# Editing a minibinder against a cyanobacterial YbjN domain

Let's begin with a tyrosine. It sits on a strand of our target, a YbjN domain-containing protein from Oscillatoriales, and offers a binder both an aromatic ring and a backbone to pair with. Around it lie hydrophobic side chains and several acidic ones.

The target sequence: MDLKFYSHSIFATLATTILSLIVVPEMSLATPVKTPLLQRESSQVNFRGQTPSATEAGAEYIVYMQDKNDQVRGLVYIQNSDIGACFQGNYQSATRQIENLTYAYPVMGDEEVKGWEMNVSNQSLDVEDYSHTFTANQISEGAQDWFNHCVELFN

Our starting binder, 92 residues long: EKIEIEARDNKGKDEGPESYIENAKLEKLDDETYELSFTPKKDAKKAFIRLYDKNNKLLALEWIPAKGKDKVSITFPNVKKVVKVEIILILA

Predicted starting complex, target first:
């Protein structure tokens, strides 16, 4: 976890010198860092699905963040199942495909995650397969947690 | 040598692999490359594939497009010792 590595942590960074004077801002009400992050414009979150409902069991969904260079990272999954994977790739607006995909999945051992492994894909994900668009607050809690891990894994 | 092939769909019923696919074959092309082919028996728009070794360790996964009941073929590079394939049809 932590790992900590290192270093930069110390951040000794000048930020610290900023005098904490800005400490007051942290008093904002319990806004969960994750939730606000998912809703901020700098972290545009796209949530799309196969069906009109955002949580239909057995339906396929995709949730991803896209940066200004069209790099994407996120989760593709089947609701109410263990079927899915984290991914990263590049969004091609002309074709609406996510290409250059790498999938990541947990390596299990003795009923617990031992780590993550990845495989490069020579396929693409067609955003048009997910014709229904939803807002980020409609992501189920399980999918939200999974998506957050996916974003961190490819950060 | 023995390859186990499981199949189901995303709708939750488990009626055995013969209800979902036919002519399934996993072919070893070289020491680290396999080719999977199968023909869906239900109209599918995608297939989700997982490959496992003898200890049920997940070796690779892939999402691939499908068109109805047309034959699907896909190559998995960089995998060794595959003994089980799981095919999940994502129905149209």
């Amino acid at each position: 976890m932590d790992l900590k590595f290192y270093s930069h942590s110390i951040f000794a960074t000048l930020a610290t010198t900023i005098l904490s004077l800005i400490v007051v801002p942290e008093m904002s009400l319990a806004t969960p860092v994750k939730t606000p992050l998912l809703q901020r414009e700098s972290s545009q979150v796209n949530f799309r699905g196969q069906t009109p409902s955002a949580t239909e069991a057995g339906a396929e969904y995709i949730v991803y963040m896209q940066d200004k260079n069209d790099q994407v990272r996120g989760l593709v999954y089947i609701q109410n199942s263990d079927i899915g994977a984290c991914f990263q790739g590049n969004y091609q607006s002309a074709t609406r495909q996510i290409e250059n995909l790498t999938y990541a999945y947990p390596v299990m051992g003795d009923e617990e995650v031992k780590g993550w492994e990845m495989n490069v894909s020579n396929q693409s994900l067609d955003v048009e397969d997910y014709s229904h668009t939803f807002t980020a607050n409609q992501i189920s809690e399980g999918a939200q947690d999974w998506f957050n891990h996916c974003v961190e894994l490819f950060n | 040598e023995k390859i186990e092939i499981e199949a189901r769909d995303n709708k939750g019923k488990d009626e055995g692999p013969e209800s979902y696919i036919e002519n399934a074959k996993l072919e070893k092309l070289d020491d680290e490359t396999y080719e999977l082919s199968f023909t869906p028996k239900k109209d599918a728009k995608k297939a989700f594939i997982r490959l496992y070794d003898k200890n049920n360790k997940l070796l690779a996964l892939e999402w691939i497009p499908a068109k109805g009941k047309d034959k699907v073929s896909i190559t998995f590079p960089n995998v060794k010792k595959v003994v089980k394939v799981e095919i999940i049809l994502i129905l149209a």

All the structures and binding outcomes here come from computation, and none from experiment. Every edit is in the binder, and I compare each mutant with the template, meaning the best design so far.

## Lys45 to Pro and Phe48 to Tyr

Both sit on strand 4, where Lys45 rests against the target's Gln50 and Phe48 against its Ile83. Predicted binding is about the same, so we keep the template. Proline makes no steady contact, while tyrosine still packs on Ile83, presumably because the ring is preserved.

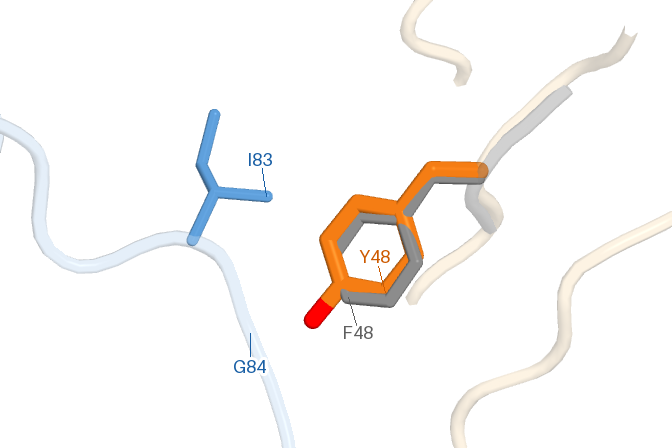
Phe48 to Tyr beside the target's Ile83 and Gly84, with the old side chain gray, the new one orange and the target blue. Dashes in these pictures mark polar contacts in a single prediction; some don't hold up in repeat predictions, and the text doesn't count them.

## Leu59 to Ile

On strand 5, Leu59 makes a backbone hydrogen bond to our tyrosine, the target's Tyr105. The mutant comes out level in the prediction, and the template stays. Isoleucine keeps the bond, as we might expect of a main-chain contact.

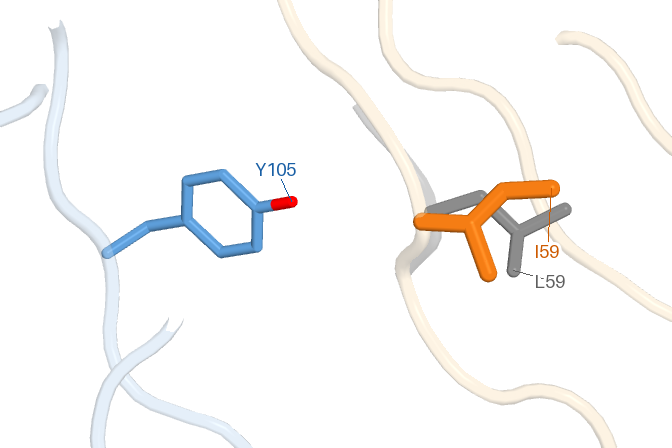
Leu59 to Ile beside the target's Tyr105.

## Glu62 to Ser

Further along, Glu62 hydrogen-bonds to the target's Ser121 and lies against both it and Gln123. This mutant is predicted to bind far worse, and we drop it. No reliable binding arrangement emerges; serine is probably too short to reach that loop.

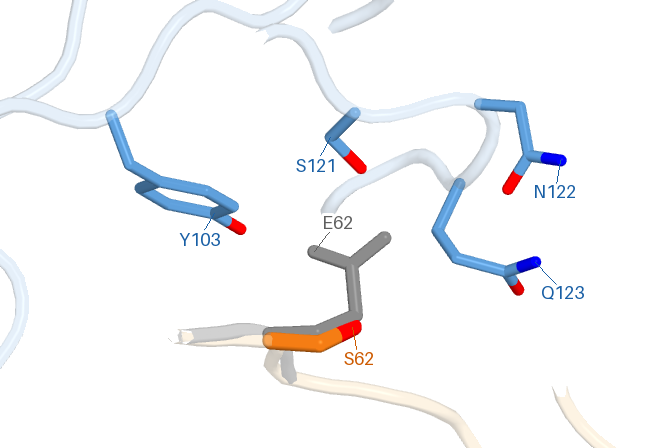
Glu62 to Ser, overlaid on the earlier pose, with the target's Ser121, Asn122 and Gln123.

## Lys46 to Ala

Back on strand 4, Lys46 forms a salt bridge with the target's Glu60 and a hydrogen bond with its Tyr130. Predicted binding is much weaker, so the lysine stays. The complex cannot be placed with confidence, likely because a methyl group supplies neither interaction.

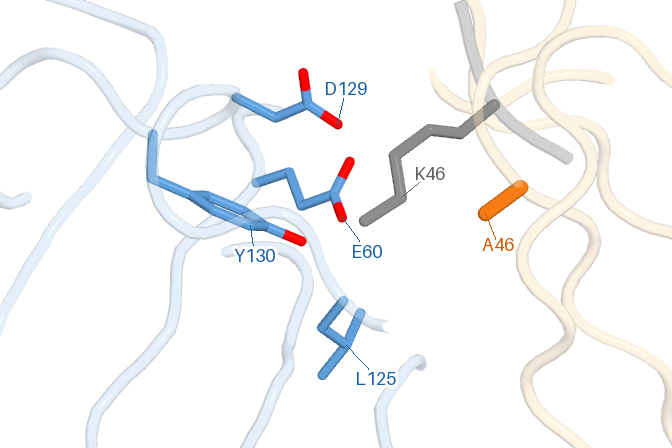
Lys46 to Ala near the target's Glu60 and Tyr130.

## Lys46 to His and Leu61 to Gln

Here the same lysine changes along with Leu61, which nestles against the target's Ala85, Tyr103 and Tyr105 and bonds through its backbone to Asn119. The pair comes out behind in the prediction and is set aside. The binder shifts, with histidine hydrogen-bonding only to Glu60 and glutamine touching only Tyr105. Lost charge or lost hydrophobic packing could be responsible.

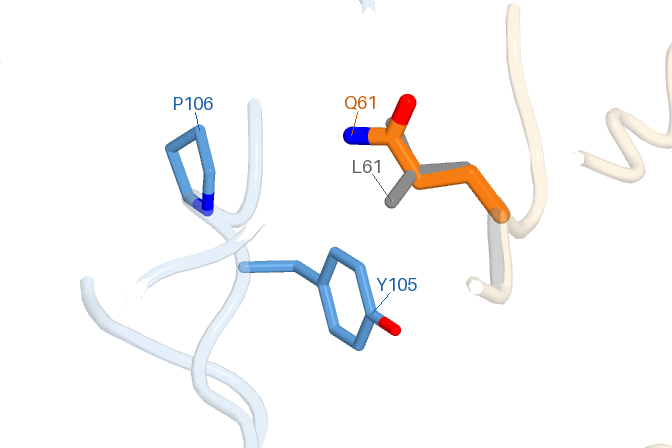
Leu61 to Gln beside the target's Tyr105 and Pro106.

## Phe48 to Met and Leu58 to His

Phe48 covers the target's Ile83, and Leu58, in a loop, leans on its Tyr105. Together these edits are expected to reduce affinity, so neither is kept. Methionine still meets Ile83, and histidine touches Tyr105 and the target's Glu117, but the binder's Leu59 loses its backbone bond. We cannot separate the two effects.

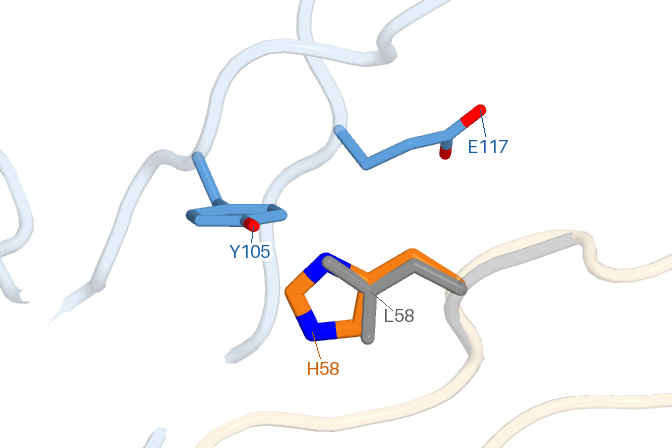
Leu58 to His with the target's Tyr105 and Glu117.

## Arg50 to Pro

Arg50, on strand 4, holds the target's Asp82 by a salt bridge and a hydrogen bond to its backbone. The mutant is far inferior by the score, and we discard it. Proline finds no lasting contact, and the binder moves. Its Arg8 picks up Asp82, apparently without making up for the lost arginine, and proline may also distort the strand.

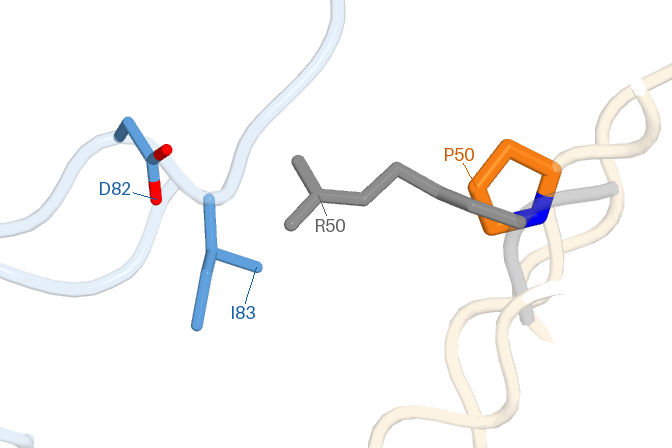
Arg50 to Pro near the target's Asp82 and Ile83.

## Arg50 to Tyr and Leu59 to Val

Now we change both the partner of the target's Asp82 and the residue bonded to its Tyr105. Predicted binding is far weaker, and the template stands. There is no trustworthy pose to inspect. The missing positive charge is a plausible cause, though valine is never tested alone.

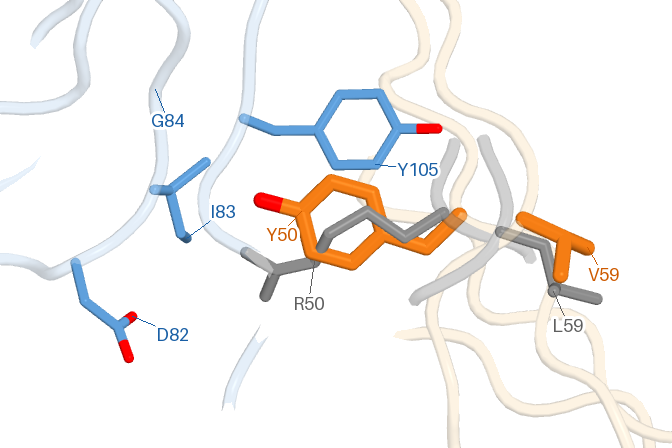
Arg50 to Tyr and Leu59 to Val with the target's Asp82 and Tyr105.

## Leu58 to Phe and Trp63 to Met

Leu58 touches the target's Tyr105, while Trp63, on strand 5, spreads across its Glu60, Val76, Ile78 and Tyr103. This combination is predicted to bind worse and goes no further. Methionine retains only Glu60 and Val76, suggesting that it underfills the site. But phenylalanine also reaches the target's Glu117, and the binder's Leu59 loses its bond, so either edit may matter.

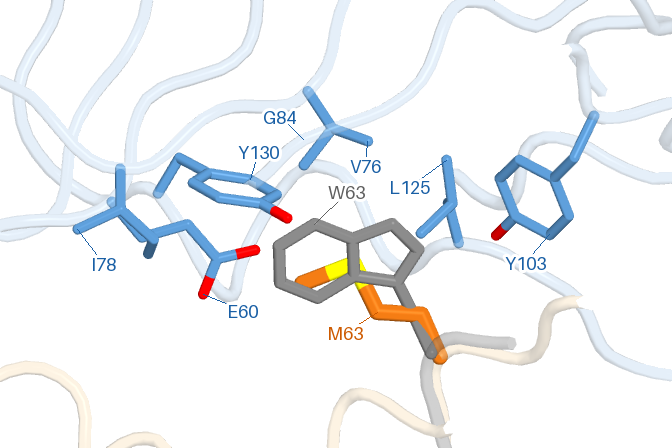
Trp63 to Met among the target's Glu60, Val76, Ile78 and Tyr103.

## Ile64 to Tyr

Next door, Ile64 has no consistent contact with the target. The mutant falls behind in the prediction, and we leave it. Tyrosine does pack against the target's Gln123, so an added contact need not help; perhaps the ring is too bulky here.

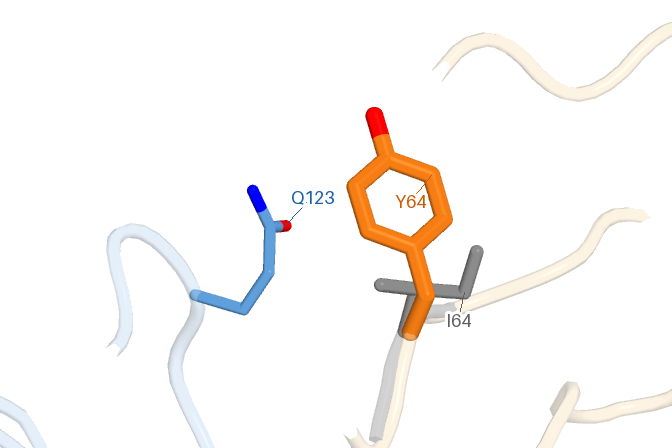
Ile64 to Tyr beside the target's Gln123.

## Lys46 to Asp

This edit reverses the charge facing the target's Glu60 and Tyr130. It is expected to reduce affinity sharply, and is not kept. Aspartate sits close to Glu60, and the binder shifts, its Leu61 leaving the target's Ala85 and Tyr105. Repulsion between the acids is the likely reason.

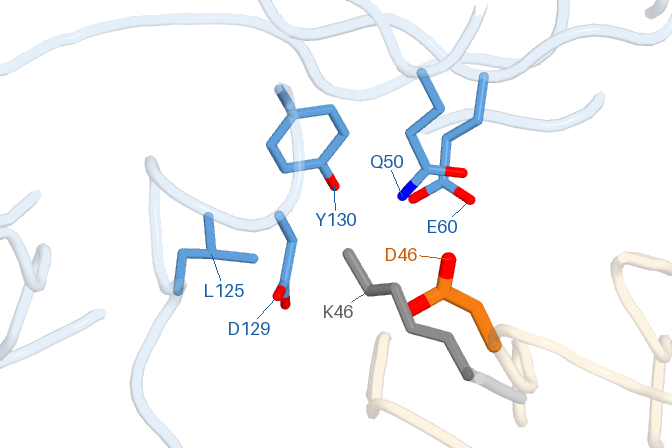
Lys46 to Asp near the target's Glu60, Asp129 and Tyr130.

## Ile88 to Val

Over on strand 7, Ile88 lies against the target's Ile83. The mutant is predicted to bind better and becomes our template. Valine keeps the same contact with one carbon fewer. It may fit more comfortably, but the contacts don't tell us why.

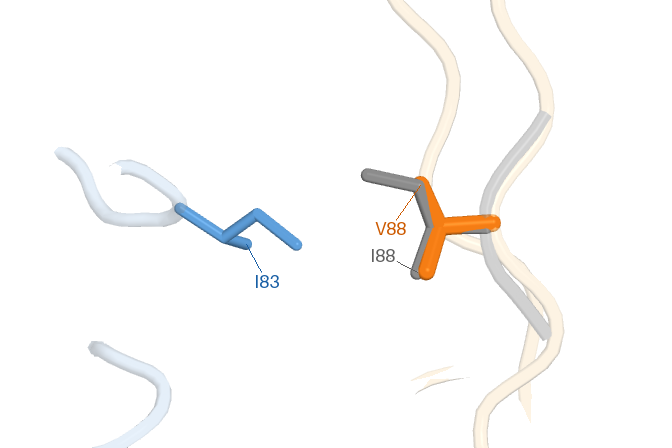
Ile88 to Val beside the target's Ile83.

## Leu58 to Phe

Now the leucine resting on the target's Tyr105 changes by itself. Predicted binding is weaker, so we retain leucine. The ring adds contact with the target's Glu117, and the binder's Lys46 gains a salt bridge to Asp129. Yet our Arg50 loses its salt bridge and Leu59 its backbone bond, suggesting that a ring here unsettles other contacts.

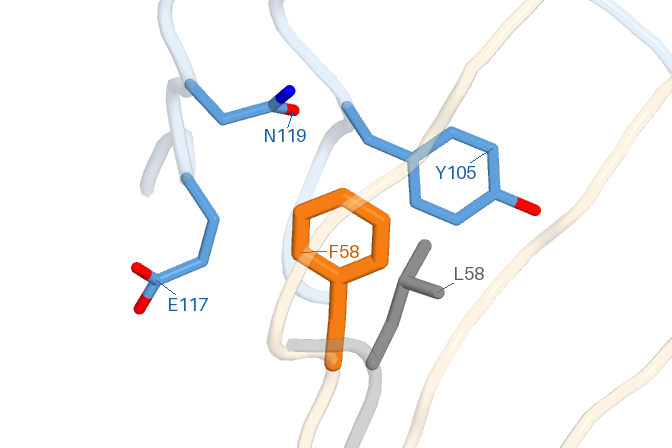
Leu58 to Phe with the target's Tyr105, Glu117 and Asn119.

## Ile64 to Val

In the current template, Ile64 just grazes the target's Gln123. This mutant comes out ahead in the prediction, and we carry it forward. Valine is equally marginal there, but the binder's Lys46 gains packing and a salt bridge with the target's Asp129. Any benefit of the smaller side chain seems to be indirect.

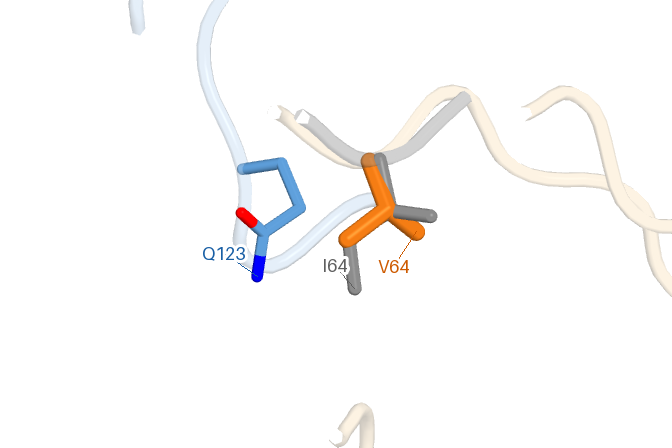
Ile64 to Val beside the target's Gln123.

## Ile74 to Pro and Ala92 to Pro

Ile74, in a loop, packs against the target's Gln123, while the terminal Ala92 has no stable partner. The pair is superior by the score, and both join the template. The prolines merely brush the target's Gln123 and Gln50, respectively, and the binder's Ile90 gains contact with Glu60. A stiffer backbone might help, but neither edit can take the credit alone.

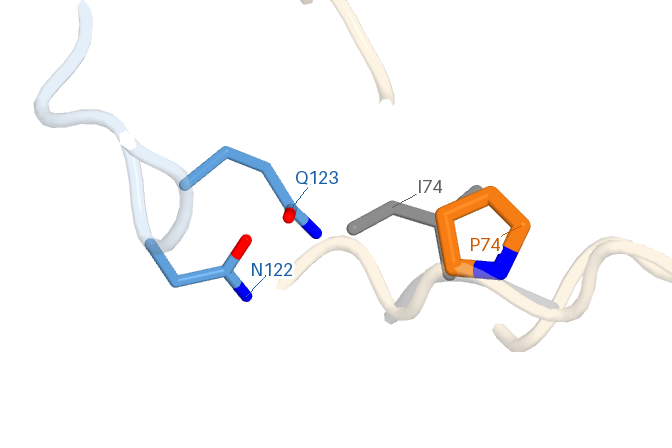
Ile74 to Pro near the target's Asn122 and Gln123.

## What this target wants from a binder

Our best design carries Ile64 to Val, Ile74 to Pro, Ile88 to Val and Ala92 to Pro. It is predicted to bind far better than the start, with a confidently modelled interface.

Its sequence: EKIEIEARDNKGKDEGPESYIENAKLEKLDDETYELSFTPKKDAKKAFIRLYDKNNKLLALEWVPAKGKDKVSPTFPNVKKVVKVEIVLILP

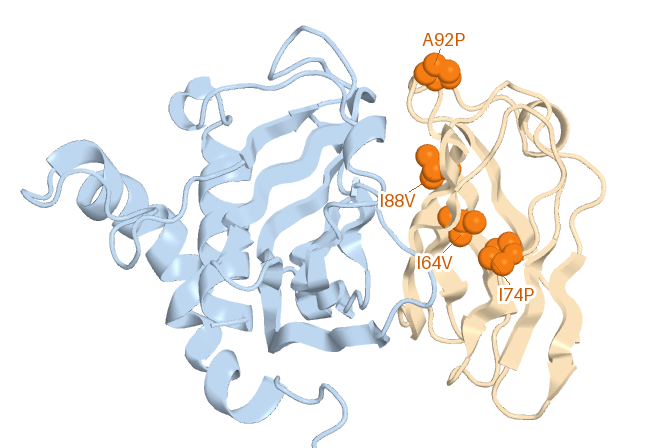
The final complex, with the target pale blue, the binder pale orange and the changed side chains as orange spheres.

The predictions favor long, positive side chains at binder positions 46 and 50, facing the target's Glu60 and Asp82, and glutamate at 62, reaching its loop from Ser121 to Gln123. Between those polar anchors, the binder's Leu61 and Trp63 cover a hydrophobic patch around the target's Ala85 and Tyr103. Both look worth keeping, though each is changed only alongside another edit.

At the margins, the predictions favor leucine at binder position 58 against the target's Tyr105, valine at 64 and 88, and prolines together at 74 and 92. An aromatic ring at 48 appears to suit the target's Ile83. They argue against removing or reversing the anchoring charges, shortening Glu62 to serine, or putting rings at 58 and 64, even when those rings make new contacts.